User: Which surface does this nanobody cover on its target, a death-on-curing family protein from the Terrabacteria group?

Target: MEFPTLSDVLSIHRLIVAETGGQSGLRDQGLLESALKAAENRHYYEEADVIACAATYAYHLCMAHAFIDGNKRVAAAVSETFLLINGWQLRMENVALVDMFLKIADGALLRDAIEEAFRHHAVAIGG

Starting nanobody: QVQLQESGGGLVQAGGSLRLSCAASGSISSLALIDWDRQAPGKQRELVATIDRNGDTDYADSVKGRFTISRDNAKNTVYLQMNSLKPEDTAVYYCNAIEKVRIFRFLLYWGQGTQVTVSS

This is the structural model for those sequences.
Amino acid sequence: MEFPTLSDVLSIHRLIVAETGGQSGLRDQGLLESALKAAENRHYYEEADVIACAATYAYHLCMAHAFIDGNKRVAAAVSETFLLINGWQLRMENVALVDMFLKIADGALLRDAIEEAFRHHAVAIGG
Amino acid sequence: QVQLQESGGGLVQAGGSLRLSCAASGSISSLALIDWDRQAPGKQRELVATIDRNGDTDYADSVKGRFTISRDNAKNTVYLQMNSLKPEDTAVYYCNAIEKVRIFRFLLYWGQGTQVTVSS
Repeated sequence: MEFPTLSDVLSIHRLIVAETGGQSGLRDQGLLESALKAAENRHYYEEADVIACAATYAYHLCMAHAFIDGNKRVAAAVSETFLLINGWQLRMENVALVDMFLKIADGALLRDAIEEAFRHHAVAIGG
Repeated sequence: QVQLQESGGGLVQAGGSLRLSCAASGSISSLALIDWDRQAPGKQRELVATIDRNGDTDYADSVKGRFTISRDNAKNTVYLQMNSLKPEDTAVYYCNAIEKVRIFRFLLYWGQGTQVTVSS
């Protein structure tokens, strides 16, 4: 299972802010590292699969508020990128994906519900 | 499916210079970002320098004015020129790239790393 590095996530954030606007900058690197470790630790200690780890990224990155701006967008991008590099394509309409991350940020959608949504919409690449 | 291969690492005395190369197996002109990061023993991996498709660069504060990232699209190669090297620059240096598939979809490519050792 391939995990994005801290550097990869910072670069993804830079690309997102350059494309969609918002203030660049990392408010708290420790919060970002903790969010990334949450998914890695689930795989290592709980034998979580790719889908479960993707949902863990989505929840913890969205709720960490580690960046000045773009926290929801980074959470969406990192979770979908993680799925893709590990052999899964997330088949969700962009509107549905945006709505889901708004609900995560509002506390209306918790990690287990995110995982169920990803399991429903993720398709294995090549098989 | 881009493969990245770093070279140019080695042992150098403090105050010296090295140039790292990152050769890509495919075209680098379509990559959204190419960066160098580094990891010293017992330390977390940190971003050192980045270059985008437009040639715009950014640097970590610890290397500003000493390191220069550049790219040669014709050779599919990215360079890190490291001047005024210090012992704290000792690390494994990694070349990484990001390809933008869609507005929020990326492909990640990782090099295997090259060791740089700066002796005092």

Expert: It covers a mostly helical face, where target Ile12, Leu15, Ile16, Ala77, Leu84 and Ile85 offer hydrophobic surface among charged residues such as Asp8, Glu19 and Glu80. The nanobody's CDR3 loop makes most of the contact, joined by CDR1 and the framework. Numbering runs sequentially along each chain, not by an antibody scheme. All structures and binding effects here are model predictions, untested by experiment.

User: What does p.Lys100Arg do in CDR3?

Expert: The modelled interaction is essentially unchanged. Arginine keeps lysine's salt bridge to target Glu19, and also rests against target Leu15 and hydrogen-bonds to its backbone. Hydrogen bonds to target Ser11 and Glu33 disappear elsewhere, perhaps cancelling the gain. The starting sequence remains the working design.

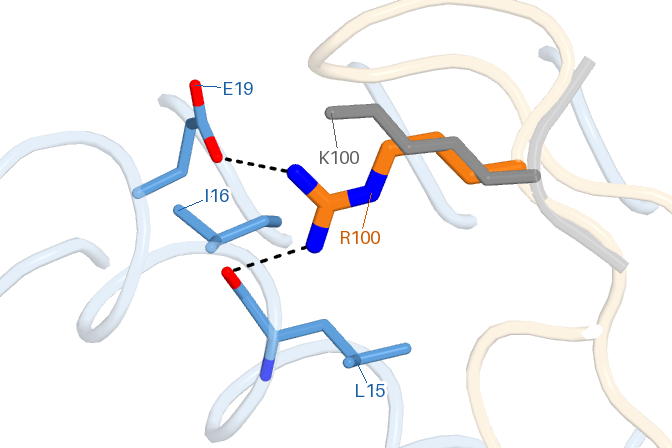
The p.Lys100Arg swap near target Leu15, Ile16 and Glu19, with the old side chain gray, the new one orange and target residues blue. Only one of the repeated predictions is pictured each time, with dashes for its possible hydrogen bonds; the discussion ignores those that don't recur across predictions.

User: And p.Asp52Tyr, in CDR2?

Expert: This mutant outperforms the start in silico and becomes the working design. Aspartate has no lasting contact, whereas the longer tyrosine hydrogen-bonds to target Arg14 and lies against target Leu15, plausibly extending the interface. Binder Asp35 also gains a salt bridge to Arg14.

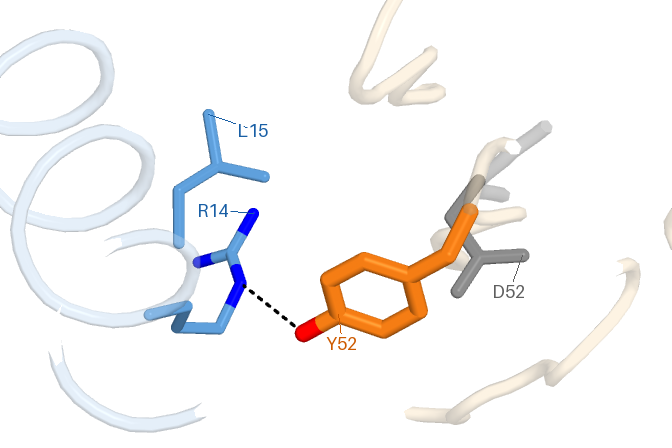
The p.Asp52Tyr swap with target Arg14 and Leu15.

User: What about p.Ala32Leu, in CDR1?

Expert: It is a far poorer predicted binder, so alanine stays. Ala32 sits against target Leu15, and a bulkier side chain may not fit there. That is an inference, since the mutant has no reliable pose to inspect.

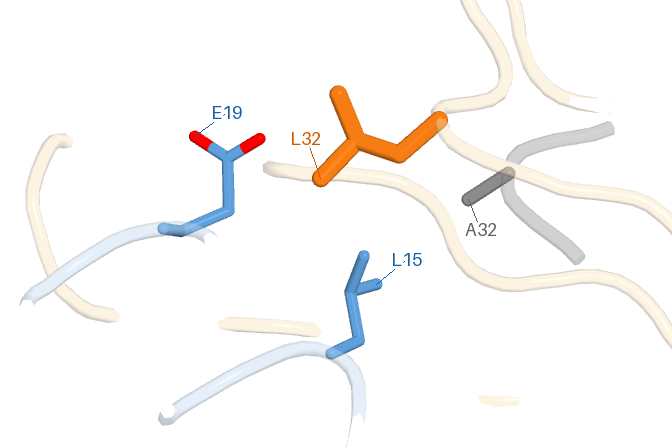
The p.Ala32Leu swap with target Leu15 and Glu19.

User: How does p.Phe104Leu fare in CDR3?

Expert: It is predicted to be harmless, but no improvement, so phenylalanine stays. The ring touches target Arg73, Ala76, Leu97 and Val98, while leucine settles against target Ile16 instead. A smaller hydrophobic group apparently serves about as well.

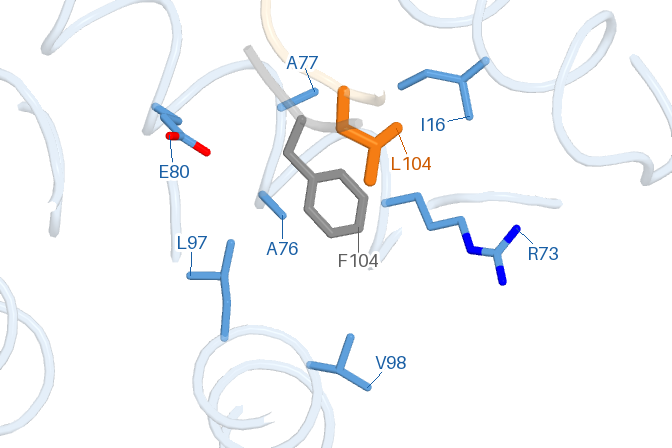
The p.Phe104Leu swap among target Ile16, Arg73, Ala76, Leu97 and Val98.

User: And p.Phe106Pro, in the same loop?

Expert: The modelled interaction gets much weaker, and the swap is dropped. Phe106 nestles among target Ile12, Leu15 and Ala77, and its backbone hydrogen-bonds to target Thr81. Proline has less reach, lacks an amide hydrogen and constrains the loop. Any of these could matter, but no dependable pose emerges.

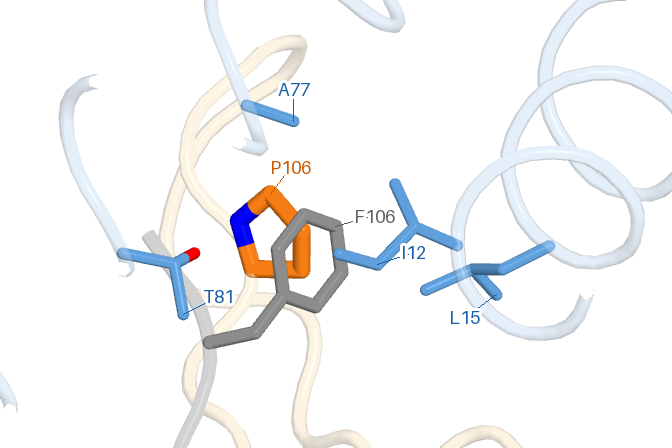
The p.Phe106Pro swap with target Ile12, Leu15, Ala77 and Thr81.

User: What if p.Leu33Phe and p.Phe106Asp come together?

Expert: The mutant underperforms badly in silico, and neither swap is kept. Binder Leu33, in CDR1, normally touches target Ser11 and Leu15, where a ring might crowd. Aspartate at 106 would bring charge into a hydrophobic patch. The pose is uncertain, and the two effects cannot be separated.

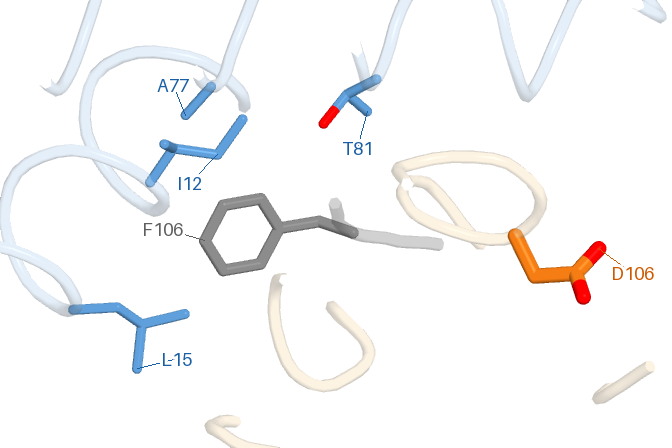
The p.Phe106Asp swap, laid onto the earlier design's pose, with target Ile12, Leu15, Ala77 and Thr81.

User: How about p.Lys100Ala with p.Phe104Leu?

Expert: This is a poorer predicted binder, so the working design stands. Alanine loses the salt bridge to target Glu19 and finds no steady replacement, while leucine touches target Ile16 and Arg73. Since p.Phe104Leu alone is neutral, losing the lysine is the likelier cause.

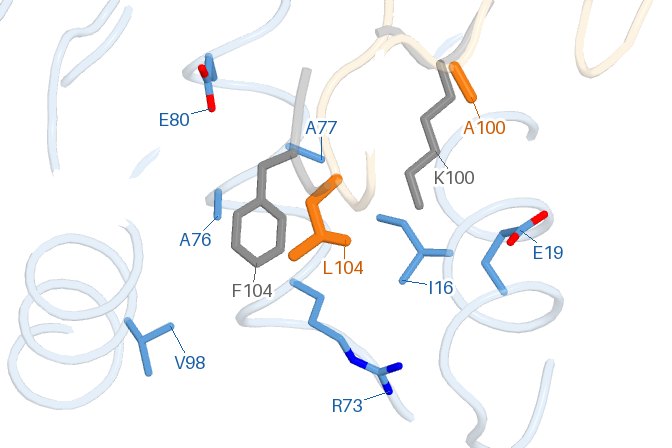
The p.Lys100Ala and p.Phe104Leu swaps with target Ile16, Glu19 and Arg73.

User: What does p.Val101Leu do in CDR3?

Expert: Predicted binding stays about level, and valine is retained. Valine makes no consistent target contact, and leucine only grazes target Leu84. Other contacts shift in both directions, and this position seems peripheral.

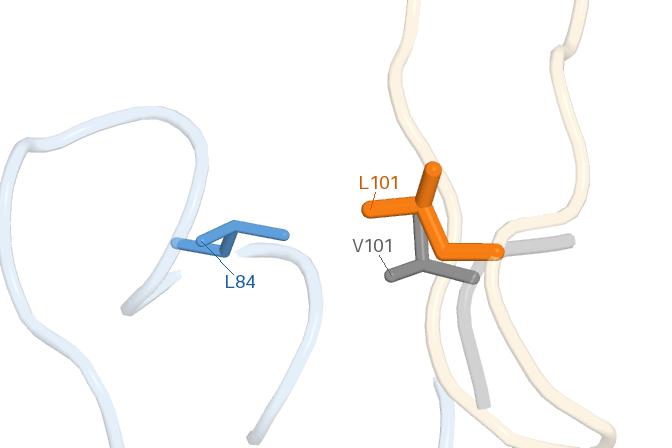
The p.Val101Leu swap with target Leu84.

User: And p.Tyr52Gln together with p.Leu108Ser?

Expert: The pair is predicted to be very harmful and is discarded. It removes the tyrosine that meets target Arg14 and Leu15, and the CDR3 leucine that rests on target Asp8 and Thr81. Small, polar serine could leave that surface uncovered, but this mutant has no trustworthy pose and isolates neither swap.

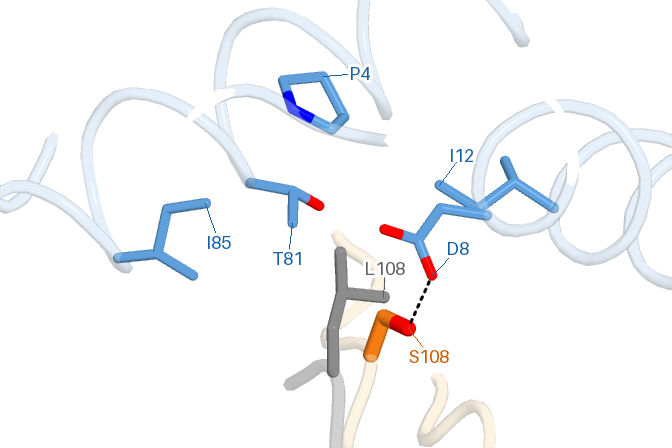
The p.Leu108Ser swap with target Pro4, Asp8, Ile12, Thr81 and Ile85.

User: What happens with p.Phe106Asp and p.Leu107Phe?

Expert: The modelled interaction weakens sharply, so both are left behind. Binder Leu107 ordinarily lies against target Leu84, but the model cannot place the mutant with confidence. Both mutants carrying Asp106 fare badly, which suggests that charge is unwelcome beside target Ile12 and Leu15, although aspartate is not tested alone.

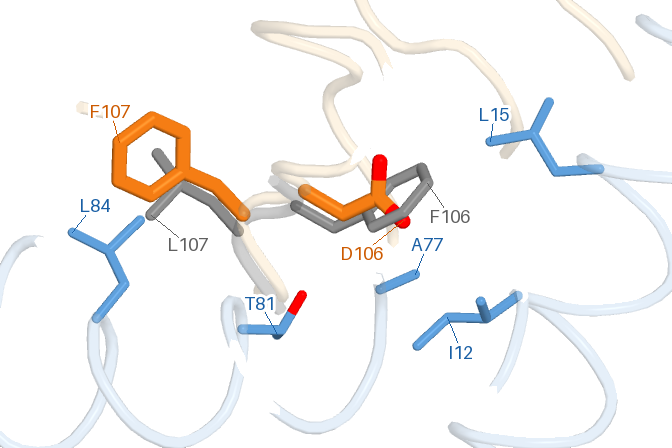
The p.Phe106Asp and p.Leu107Phe swaps with target Ile12, Leu15, Ala77, Thr81 and Leu84.

User: How does p.Lys100His compare?

Expert: It underperforms the working design in silico, and lysine stays. Histidine still hydrogen-bonds to target Glu19, but the salt bridge and packing there are gone. Being shorter and mostly uncharged, it is probably a less suitable partner for the carboxylate.

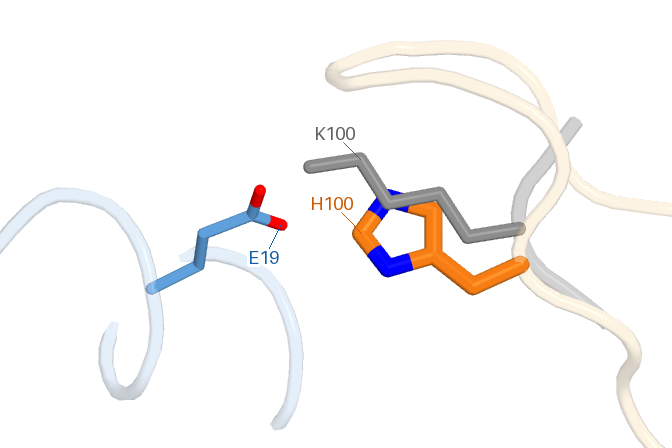
The p.Lys100His swap with target Glu19.

User: And p.Phe104Tyr?

Expert: That makes a poorer predicted binder and is not adopted. Tyrosine keeps contact with target Arg73 and Val98 but loses Ala76 and Leu97, and the binder's hydrogen bonds to target Ser7 and Ser11 vanish. Since leucine is tolerated despite also losing contacts, the added polar hydroxyl may be what suits this site badly.

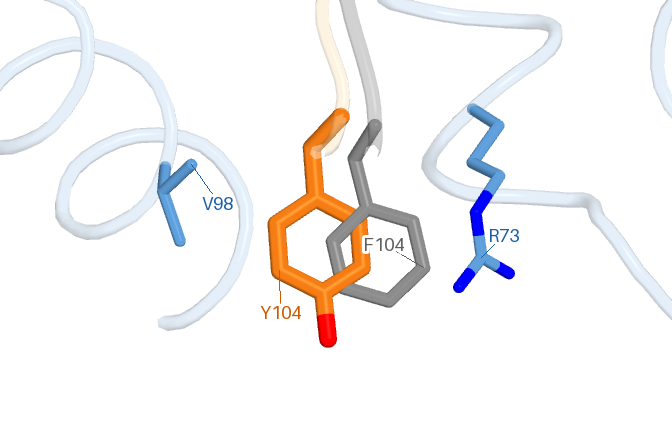
The p.Phe104Tyr swap with target Arg73 and Val98, the old binder laid onto the new pose.

User: What about p.Tyr52Gln with p.Phe106Met?

Expert: The modelled interaction gets much stronger, making this the working design. Methionine keeps phenylalanine's contacts, including the backbone hydrogen bond to target Thr81, and also reaches target Ile16. Its flexible chain may follow the hydrophobic surface better than a rigid ring. Glutamine gives up target Arg14 and Leu15 and merely brushes Ala18, while binder Leu47 now meets Arg14.

Neither swap can take sole credit. Still, glutamine is acceptable here, which casts suspicion on p.Leu108Ser in the earlier pair.

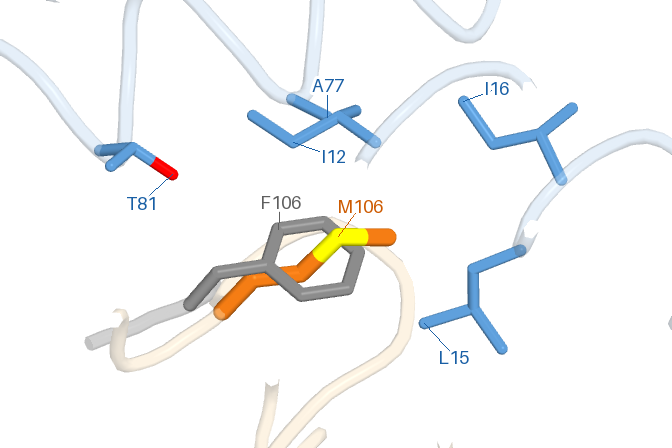
The p.Phe106Met swap with target Ile12, Leu15, Ile16, Ala77 and Thr81.

User: What does p.Asp35Tyr do in CDR1?

Expert: It is predicted to be helpful and joins the working design. Aspartate hydrogen-bonds to target Ser11 and forms a salt bridge with Arg14. Tyrosine trades these for packing along target Ser7, Asp8 and Ser11, plus a hydrogen bond to Asp8. Binder framework residues Asp37 and Leu47 also settle against Ser7. Broader coverage of this helix probably outweighs the lost charge pair.

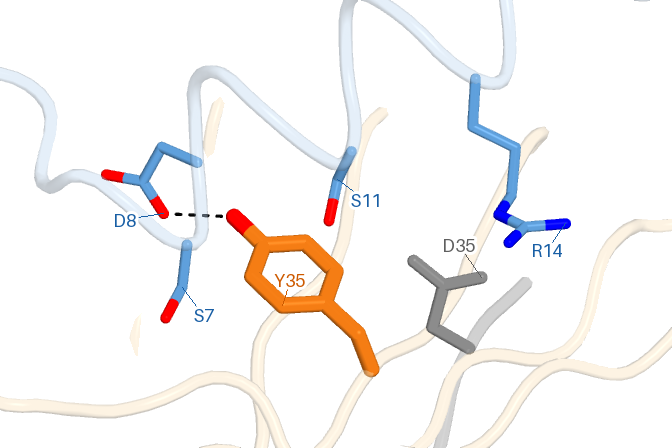
The p.Asp35Tyr swap with target Ser7, Asp8, Ser11 and Arg14.

User: And p.Arg105Lys with p.Met106Leu, both in CDR3?

Expert: The mutant performs about equally in silico and is not carried forward. Lysine still lies against target Glu80 and Leu84, but lacks arginine's salt bridge to Glu80 and hydrogen bond to the target's Leu90 backbone. Leucine keeps target Ile12 and Thr81 and exchanges Ile16 for Leu15, without the backbone hydrogen bond. Those polar links may be dispensable, or the swaps may offset each other.

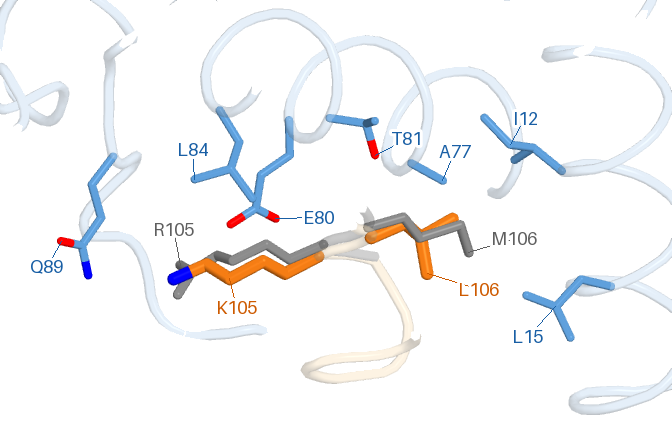
The p.Arg105Lys and p.Met106Leu swaps with target Ile12, Leu15, Glu80, Thr81 and Leu84.

User: How does p.Lys100Glu fare?

Expert: The modelled interaction gets weaker, so lysine remains. The salt bridge gives way to a negative charge close to target Glu19, where repulsion is expected. Together with the arginine, alanine and histidine mutants, this points to a preference for positive charge.

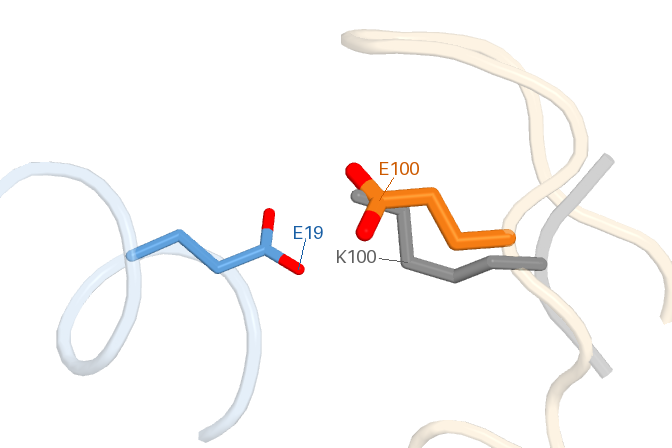
The p.Lys100Glu swap with target Glu19.

User: What about p.Ile103Ser, in CDR3?

Expert: It is predicted to be harmful and is set aside. Isoleucine leans on target Thr20, whereas serine only skims target Asn94. Neighbouring binder Phe104 also loses target Ile16 and Ala77, so the larger hydrophobic side chain may help seat the loop.

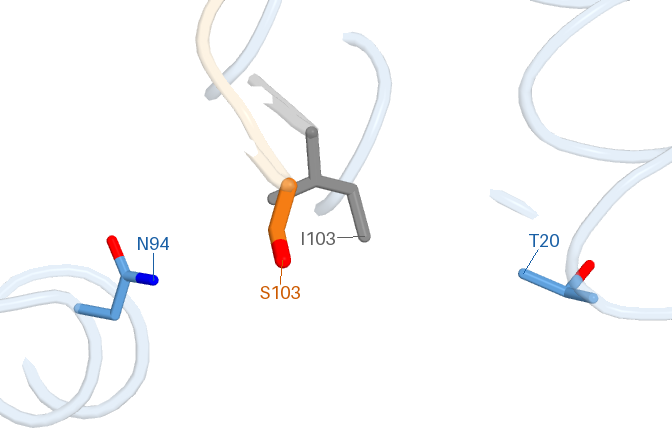
The p.Ile103Ser swap with target Thr20 and Asn94.

User: Which design comes out best overall?

Expert: The one carrying p.Asp35Tyr, p.Asp52Gln and p.Phe106Met relative to the start. It is a far better predicted binder, with a confidently modelled interface.

Final nanobody: QVQLQESGGGLVQAGGSLRLSCAASGSISSLALIYWDRQAPGKQRELVATIQRNGDTDYADSVKGRFTISRDNAKNTVYLQMNSLKPEDTAVYYCNAIEKVRIFRMLLYWGQGTQVTVSS

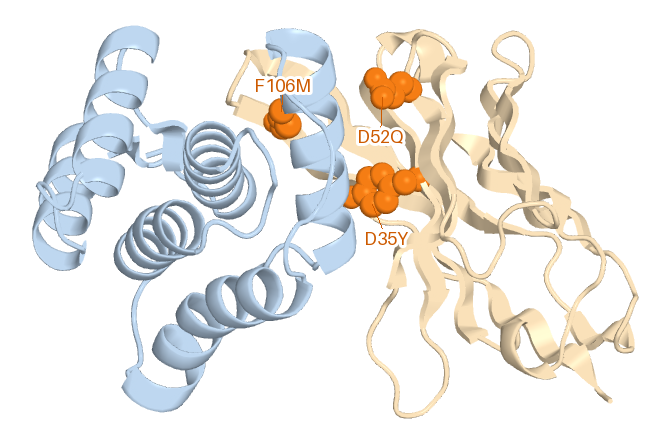
The whole final complex, with the target pale blue, the binder pale orange and the side chains that differ from the start as orange spheres.

User: So what does this target want from a binder?

Expert: The predictions favor a hydrophobic CDR3 spread across the helices. Binder position 106 suits a sizeable nonpolar side chain against target Ile12 and Ile16, with methionine in the best design. Position 104 takes phenylalanine or leucine, Ile103 covers target Thr20, and Leu107 and Leu108 cover target Leu84 and Thr81.

Around that core, they favor lysine or arginine at binder position 100 facing target Glu19, tyrosine at 35 along target Ser7 to Ser11, and small alanine at 32 beside target Leu15. Binder Arg105 pairs with target Glu80, though that bridge may not be essential. At 52, tyrosine improves on aspartate, and glutamine works alongside Met106.

The predictions argue against leucine at 32, tyrosine at 104, serine at 103, proline at 106, and neutral or negative residues at 100. Aspartate at 106 and serine at 108 also look risky, though that evidence comes only from paired swaps.